# Editing a minibinder against a DUF2087 domain-containing protein

The target was a bacterial DUF2087 domain-containing protein.

Target sequence: MPQLNLDDIPVAEQESILRAFFKEGPDGPLQSYPAQDKKKFVVLVQIAKMFELGTTYKALDVNLKIKSRFEDVATLRRDLIEFGLFERTPDGKEYRRLI

Starting binder sequence: NKELFELLEKLEKAIEEPRDEEEFAEKFENLILEFAEKVIEEGSKGNKGFVESLIDKIYELYENLVEYYDDEEKKLLEKMKKIIKELKEEVKKQ

The two are predicted to dock like this:
């Protein structure tokens, strides 16, 4: 399975993706969610920056922070796990930022 | 607070009515998140006692929904209904 790594994406390309999807700036609302996995990864890394690396959060807290950036919380939450940026407890009640 | 009470009535309606379980779960979660956001907004206005009286129940409600995603037990629905009624009583006092 191909592993996505931010270091494998040119900085200029990363900046172009962020400008396209965060029209009000990188800390503002996500305008739409990209279809391509490379673009999803860049967007998701930007979203993950709201959270402290290695810190564990209750599920509600994670979802409230995500909701402040994008209305489709479930999609971002799922992809944060699937792209390896977060892990969650088996009961789904807690999340931890990995990268 | 009229807006918070209306959200709780929407939550109550969503859980009481016949439903598509997938549609229910998404709709119900979105209502909980909206309710939680507005309770937190009230706390930022200096109503910390109000937030403290509600916040543990909101976490409990959400955790029951998370469990319900894995196991759609009627017991979990009844527990969530009870929590919603408790929230309505607390909001009414404010």
């Amino acid at each position: 399975m191909p592993q996505l790594n931010l270091d494998d994406i040119p900085v200029a390309e990363q900046e172009s993706i962020l400008r396209a999807f965060f029209k009000e700036g990188p800390d503002g609302p996500l305008q739409s969610y990209p279809a391509q996995d490379k673009k999803k990864f860049v967007v998701l890394v930007q979203i993950a920056k709201m959270f402290e690396l290695g810190t564990t959060y209750k599920a509600l807290d994670v979802n409230l922070k995500i909701k402040s950036r994008f209305e489709d919380v479930a999609t971002l939450r799922r992809d944060l796990i699937e792209f390896g940026l977060f892990e969650r407890t088996p009961d789904g009640k807690e999340y931890r930022r990995l990268i | 607070n009229k807006e918070l009470f209306e959200l709780l009535e929407k939550l109550e309606k969503a859980i009481e009515e016949p439903r598509d379980e997938e549609e229910f779960a998404e709709k119900f979660e979105n209502l909980i998140l909206e309710f939680a956001e507005k309770v937190i907004e009230e706390g930022s206005k200096g109503n910390k006692g109000f937030v403290e009286s509600l916040i543990d129940k909101i976490y409990e409600l959400y955790e029951n929904l998370v469990e319900y995603y894995d196991d759609e037990e009627k017991k979990l629905l009844e527990k969530m209904k009870k929590i919603i009624k408790e929230l309505k009583e607390e909001v009414k006092k404010q």

All structures and binding effects described here were computed, and none was measured.

## Binder helices 2 and 3 and a nearby loop

Design 1 combined p.Leu33Ile, p.Ile40Phe and p.Tyr59Phe, and its predicted recognition of the target was far poorer than that of the parent sequence, the best design so far. In the parent, binder Leu33 lay against target Asn63, Leu64 and Lys67, while Ile40 grazed target Leu64. Binder Tyr59 rested on target Lys58, Leu60 and Asp61 and hydrogen-bonded to the aspartate. The variant could not be placed reliably on the target. Phenylalanine lacks the hydroxyl of tyrosine, but either change of shape on helix 2 could also have been responsible.

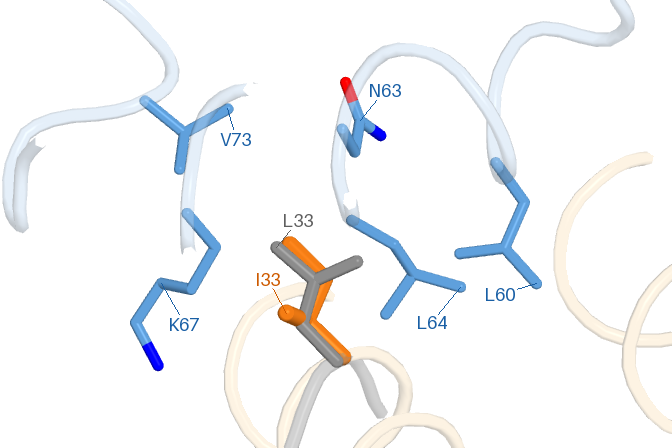
The p.Leu33Ile edit beside target Leu60, Asn63, Leu64, Lys67 and Val73, with the old side chain gray, the new one orange and target residues blue. In every panel, a dashed line is a polar contact in that particular model; the description keeps to bonds found in a majority of the models.

What p.Ile58Leu and p.Glu67Asp did in design 2 was boost predicted binding. On binder helix 3, Leu58 brushed target Leu60 just as isoleucine had, and Asp67 kept the salt bridge to target Lys93. A shorter acid may hold that bridge with less flexibility, but the unchanged contacts did not explain the gain. Both edits were carried into the new parent sequence.

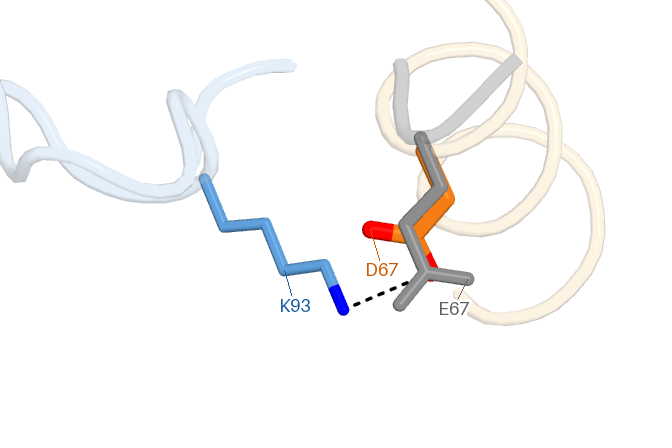
The p.Glu67Asp edit beside target Lys93.

In design 3, the pair p.Gly46Met and p.Met80Leu was predicted to be highly unfavorable for binding. Neither the binder's loop glycine nor its helix 4 methionine had made steady contact with the target, yet no dependable complex emerged. Glycine permits backbone turns that other residues resist, so the effect may have arisen within the binder's own fold.

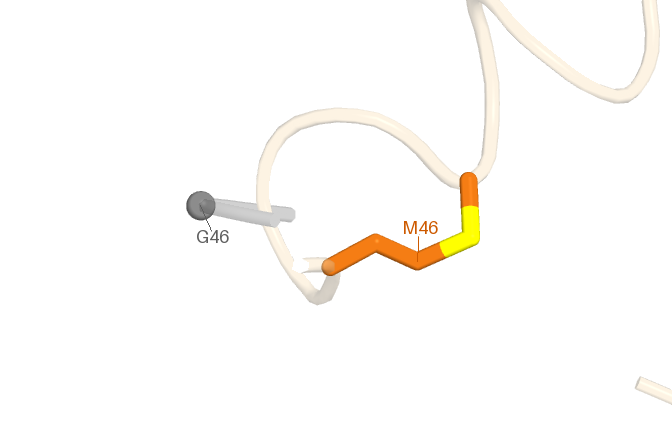
The p.Gly46Met edit, overlaid on the parent's pose, with no target residue close enough to draw.

In design 4, p.Glu37Met, p.Leu58Ile and p.Glu63Gln together reduced predicted binding. Binder Met37 lay against target Lys67 and Ser68 but could not form the glutamate's salt bridge to Lys67, although binder Asn30 gained a hydrogen bond to that lysine. Binder Gln63 still leaned on target Lys93, and Ile58 still grazed target Leu60. Removing two negative charges next to lysines was a plausible cause, though one of the design 2 edits had also been undone.

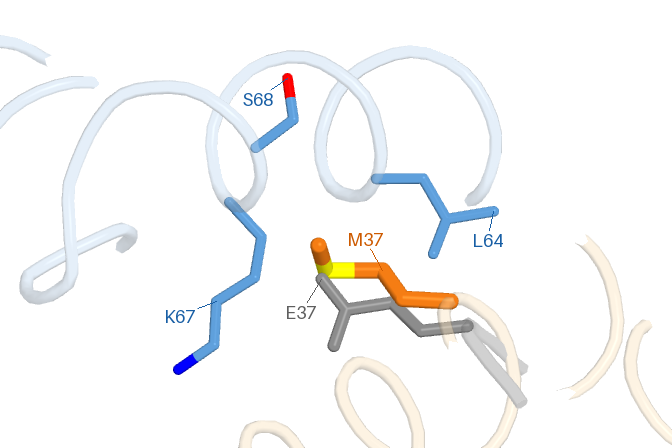
The p.Glu37Met edit beside target Leu64, Lys67 and Ser68.

## The interface center and the scaffold behind it

The computed binding call for design 5, with p.Tyr62Leu and p.Asp67Ser, was a large loss. Binder Tyr62 had covered target Ala59 and Leu60 and hydrogen-bonded to target Asn63, while Asp67 had paired with target Lys93. Leucine offers neither ring nor hydroxyl, and serine has no charge. The binding arrangement became uncertain, and the two effects could not be separated.

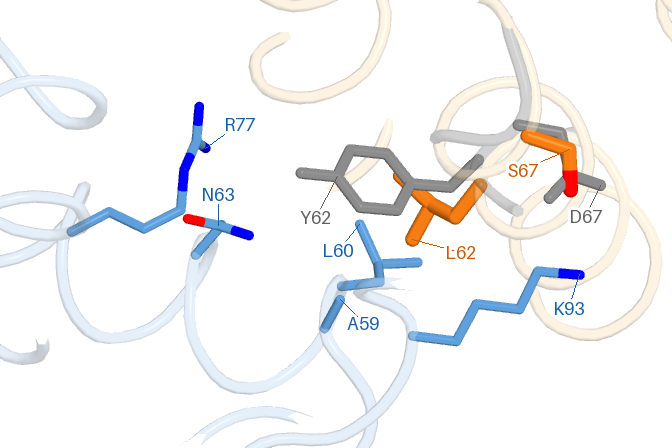
The p.Tyr62Leu and p.Asp67Ser edits, overlaid on the parent's pose, beside target Ala59, Leu60, Asn63, Arg77 and Lys93.

The p.Glu29Asp and p.Ala36Leu changes of design 6 hurt predicted binding severely. On helix 2, binder Glu29 had formed a salt bridge with target Arg77, and Ala36 had sat against target Leu64. With no reliable complex to inspect, two explanations remained open: aspartate may have been too short to reach, or leucine too bulky for a space suited to a methyl group.

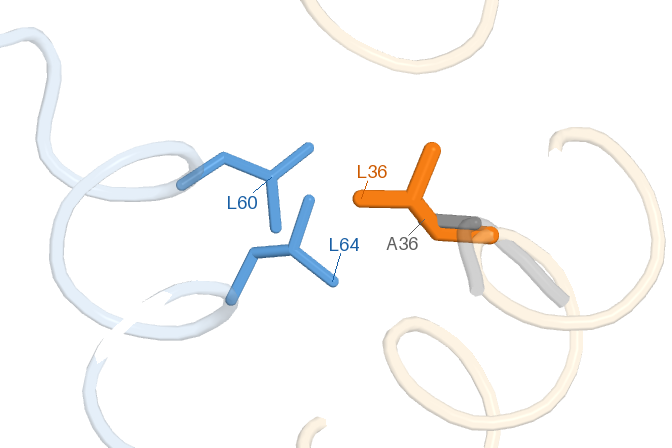
The p.Ala36Leu edit beside target Leu60 and Leu64.

In design 7, the variant with p.Leu11Ala, p.Ser44Gly and p.Gly46Met, target recognition was predicted to be much poorer. None of these binder positions touched the target steadily before or after. Elsewhere, Leu33 lost a contact that it made with target Val73 in the parent. A smaller side chain on helix 1, a flexible glycine in helix 2 or the loss of the loop glycine may have shifted the scaffold.

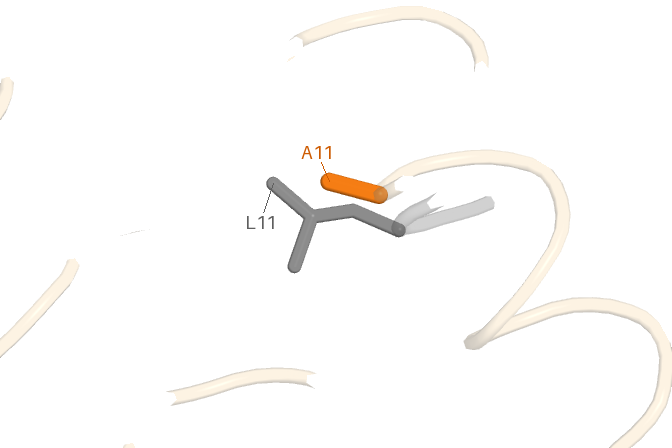
The p.Leu11Ala edit, with no target residue close enough to draw.

Design 8 introduced p.Glu29Tyr, p.Ala36Trp and p.Asp67Glu, whose joint effect was to cut predicted binding sharply. No trustworthy bound structure was obtained. Glutamate at binder position 67 had already bridged to target Lys93 in the starting design, so suspicion fell mainly on the other edits. Tyrosine removed the charge facing target Arg77, and tryptophan put a very large ring where alanine had met target Leu64.

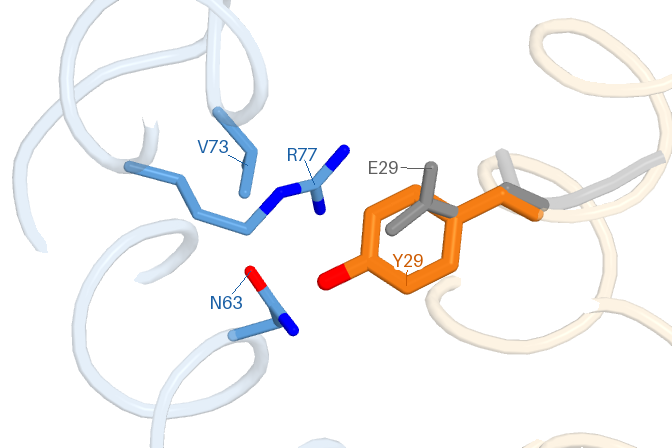
The p.Glu29Tyr edit, overlaid on the parent's pose, beside target Asn63, Val73 and Arg77.

## Binder position 62 and the interface rim

In design 9, the combination of p.Glu26Leu, p.Tyr62Trp and p.Asp70Phe was predicted to be highly favorable for binding. Binder Trp62 gave up the tyrosine's hydrogen bond to target Asn63, but its broader ring packed against that residue as well as target Ala59 and Leu60. Two binder positions that had lacked steady contacts now reached the target: Phe70 rested on Asp91 in a loop, and Leu26 lightly touched Ala74.

The added nonpolar surface probably helped, as may the removal of an acid near target Asp91. No single edit could be credited, and all three entered the new parent sequence.

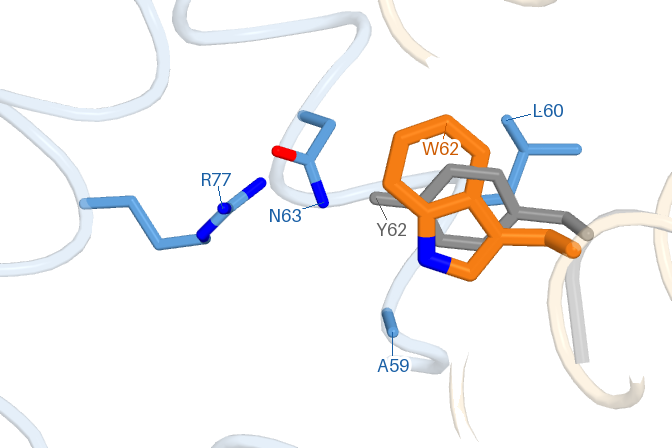
The p.Tyr62Trp edit beside target Ala59, Leu60, Asn63 and Arg77.

In design 10, p.Trp62Asn and p.Asp71Thr greatly reduced predicted binding. Of the tryptophan's partners, the small, polar Asn62 kept only target Leu60. Binder loop position 71 made no steady target contact with either side chain. Elsewhere, binder Glu29 gained a hydrogen bond to target Asn63 and Ile40 settled against target Leu64, while Leu33 lost target Lys67. These adjustments apparently did not make up for the missing ring.

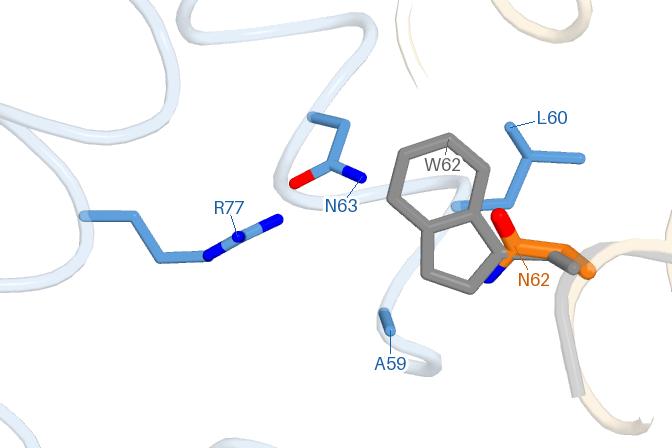
The p.Trp62Asn edit beside target Ala59, Leu60, Asn63 and Arg77.

For p.Trp62Asn with p.Glu63Asn, design 11, the modelled binding call was a loss. Binder Asn62 again reached only target Leu60, and the binder's new Asn63 stayed against target Lys93 without the former negative charge. The shrunken contact at position 62 was the likeliest cause, though the contacts did not reveal why the loss was milder than in design 10.

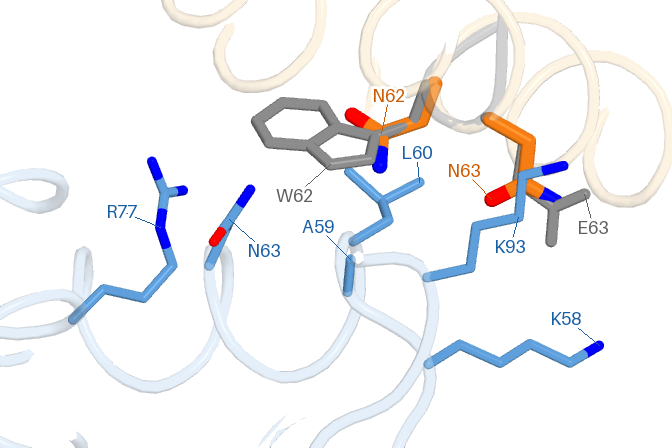
The p.Trp62Asn and p.Glu63Asn edits beside target Lys58, Ala59, Leu60, Asn63, Arg77 and Lys93.

The p.Asn30Ser and p.Lys88Arg changes of design 12 were roughly neutral for predicted binding. These binder positions, on helices 2 and 4, had no steady target contact before or after. Both edits were conservative, one keeping a small polar group and the other a positive charge. Neither was carried forward.

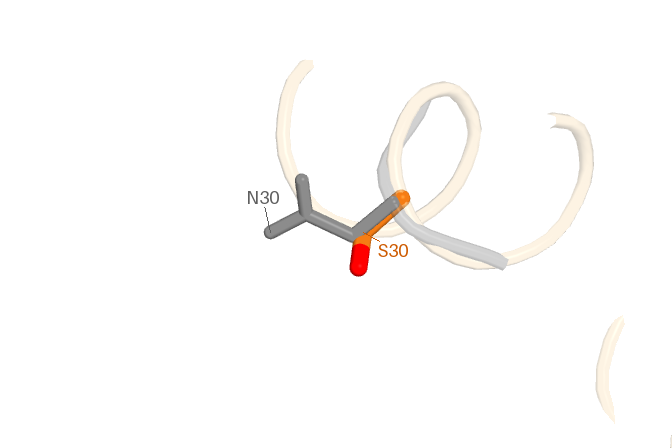
The p.Asn30Ser edit, with no target residue close enough to draw.

With p.Leu33Met and p.Phe70Val in design 13, predicted recognition of the target was far poorer. Binder Met33 kept the leucine's contacts with target Asn63, Leu64, Lys67 and Val73. Val70, however, no longer reached target Asp91, and binder Trp62 lost target Ala59. This suggested that the phenylalanine helped seat helix 3, although a cost from the more flexible methionine could not be excluded.

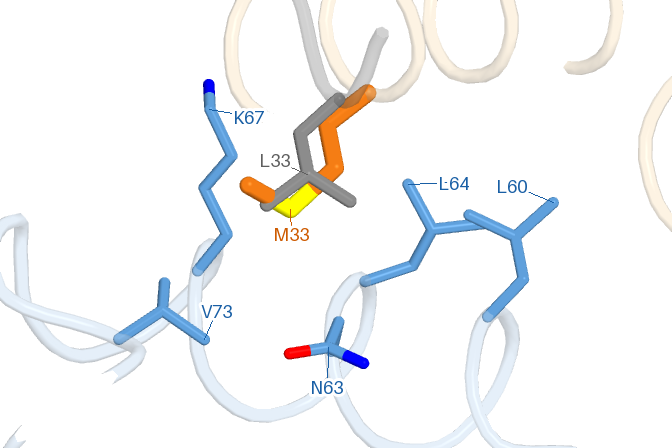
The p.Leu33Met edit beside target Leu60, Asn63, Leu64, Lys67 and Val73.

## The binder's acidic residues and their neighbors

What p.Glu29Gln and p.Glu63Gln did in design 14 was lower predicted binding steeply. Glutamine is nearly the size of glutamate but neutral, so the edits removed the charges facing target Arg77 and Lys93 with little change of shape. The binder could no longer be positioned with confidence. Since design 4 had still formed a complex with Gln63, the bridge from Glu29 seemed the more important loss.

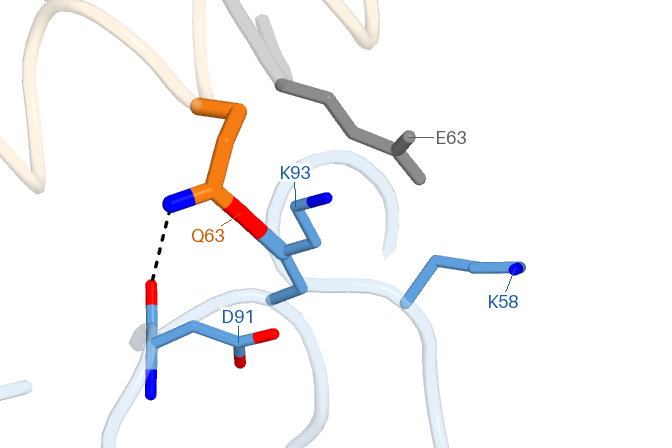
The p.Glu63Gln edit beside target Lys58, Asp91 and Lys93.

Design 15, with p.Leu4Ile, p.Gly46Met and p.Trp62Asn, was computed to be very unfavorable for binding. Binder positions 4 and 46 remained without steady target contacts. Asn62 once more held only target Leu60, and binder Glu29 gained a hydrogen bond to target Asn63. Both p.Trp62Asn and p.Gly46Met had appeared only in poorer designs, so either or both may have contributed.

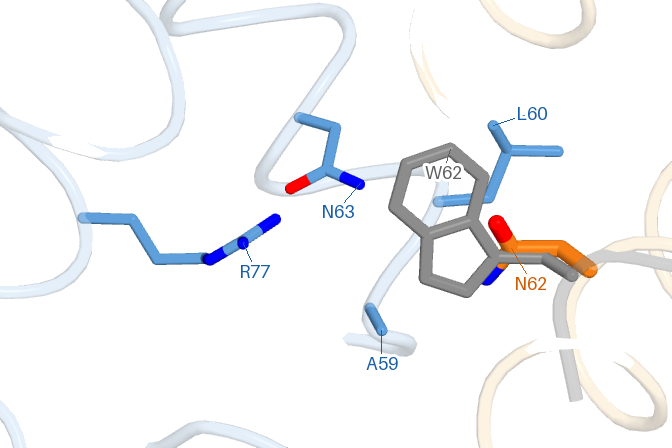
The p.Trp62Asn edit beside target Ala59, Leu60, Asn63 and Arg77.

In design 16, p.Glu29Trp and p.Glu37Val reduced expected binding drastically. The glutamates had tied binder helix 2 to target Arg77 and Lys67, and neither replacement can form a salt bridge. Valine is also poorly suited to a helix. The bound arrangement was too uncertain to assign new contacts, as with every other variant at position 29.

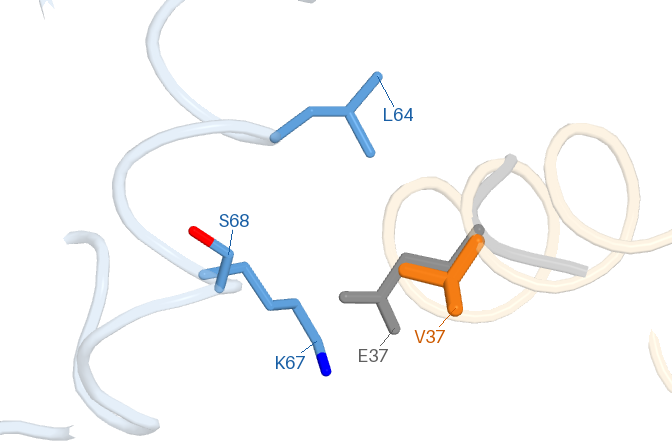
The p.Glu37Val edit, overlaid on the parent's pose, beside target Leu64, Lys67 and Ser68.

The predicted binding call for p.Leu26Ala and p.Glu63Tyr, design 17, was a loss. Binder Ala26 gave up the leucine's light touch on target Ala74. Tyr63 lay against target Lys93 as glutamate had, but offered no opposite charge. Either the lost nonpolar contact or the weaker attraction to the lysine could have accounted for the result.

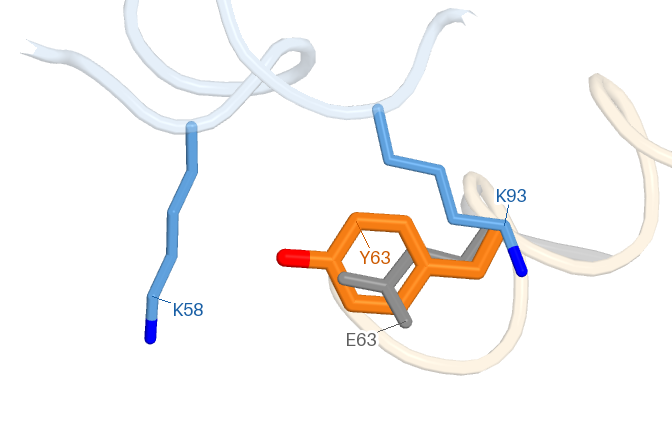
The p.Glu63Tyr edit beside target Lys58 and Lys93.

The p.Tyr59Val and p.Asp67Trp changes of design 18 badly hurt predicted binding, and no credible complex was found. Valine was probably too small to span target Lys58, Leu60 and Asp61, and its side chain could not hydrogen-bond to the aspartate. Tryptophan also removed the acid that had paired with target Lys93, so helix 3 gave up two polar anchors at once.

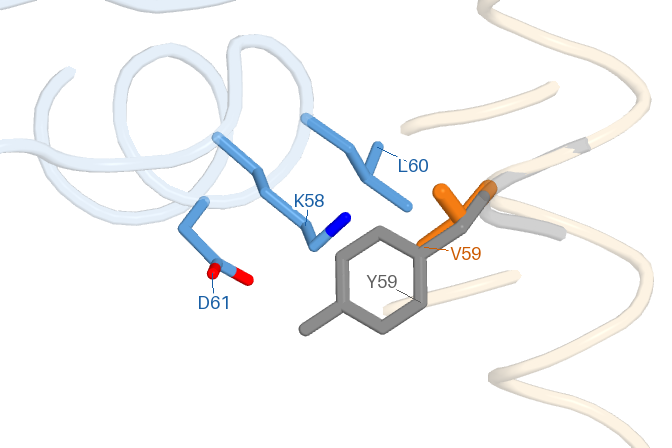
The p.Tyr59Val edit, overlaid on the parent's pose, beside target Lys58, Leu60 and Asp61.

In design 19, which carried p.Leu4Ile and p.Glu37Ile, modelled recognition of the target was poorer. Binder position 4 again made no steady contact. Where Glu37 had both packed against and bridged to target Lys67, Ile37 only skimmed that lysine and target Leu64. Binder Leu33 also lost target Val73. As with methionine and valine, the result suggested that a nonpolar side chain was a poor substitute for this acid.

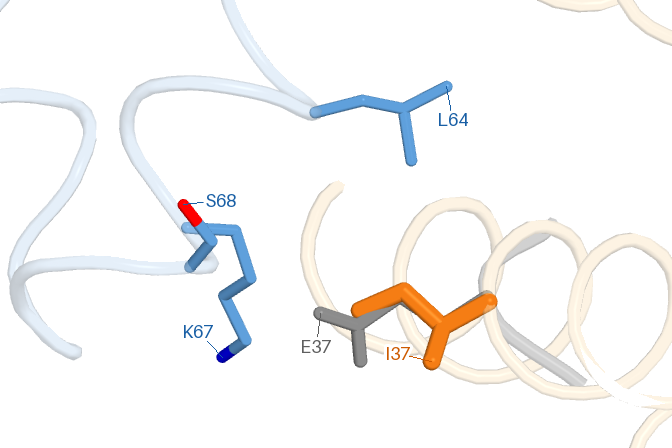
The p.Glu37Ile edit beside target Leu64, Lys67 and Ser68.

## The interface as a whole

The best sequence overall was design 9, carrying p.Glu26Leu, p.Ile58Leu, p.Tyr62Trp, p.Glu67Asp and p.Asp70Phe. It was predicted to bind far better than the starting design, with a confidently modelled interface.

Final binder sequence: NKELFELLEKLEKAIEEPRDEEEFALKFENLILEFAEKVIEEGSKGNKGFVESLIDKLYELWENLVDYYFDEEKKLLEKMKKIIKELKEEVKKQ

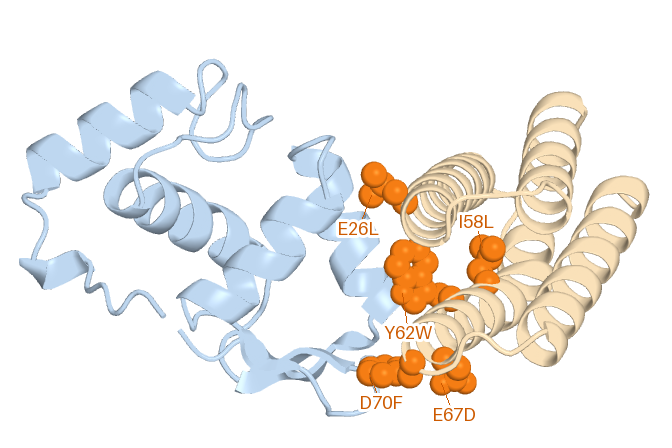
The whole final complex, with the target pale blue, the binder pale orange and side chains that differ from the start as orange spheres.

Because edits always came in groups, the preferences at individual positions remained inferences. On binder helix 2, the predictions favored a nonpolar center flanked by acids. Leu33 covered target Asn63, Leu64, Lys67 and Val73, with a small Ala36 against target Leu64, while Glu29 and Glu37 bridged to target Arg77 and Lys67.

On binder helix 3, they favored aromatic side chains: Tyr59 to cover target Lys58 and Leu60 and hydrogen-bond to Asp61, Trp62 across target Ala59, Leu60 and Asn63, and Phe70 against target Asp91. Binder Val66 rested on target Gly92 and was never varied. The acids Glu63 and Asp67 suited target Lys93.

The predictions argued against neutralizing these acids, shortening Glu29, enlarging Ala36, replacing Leu33 or shrinking the aromatic residues. They also favored keeping the binder's loop Gly46, even though it made no steady contact with the target.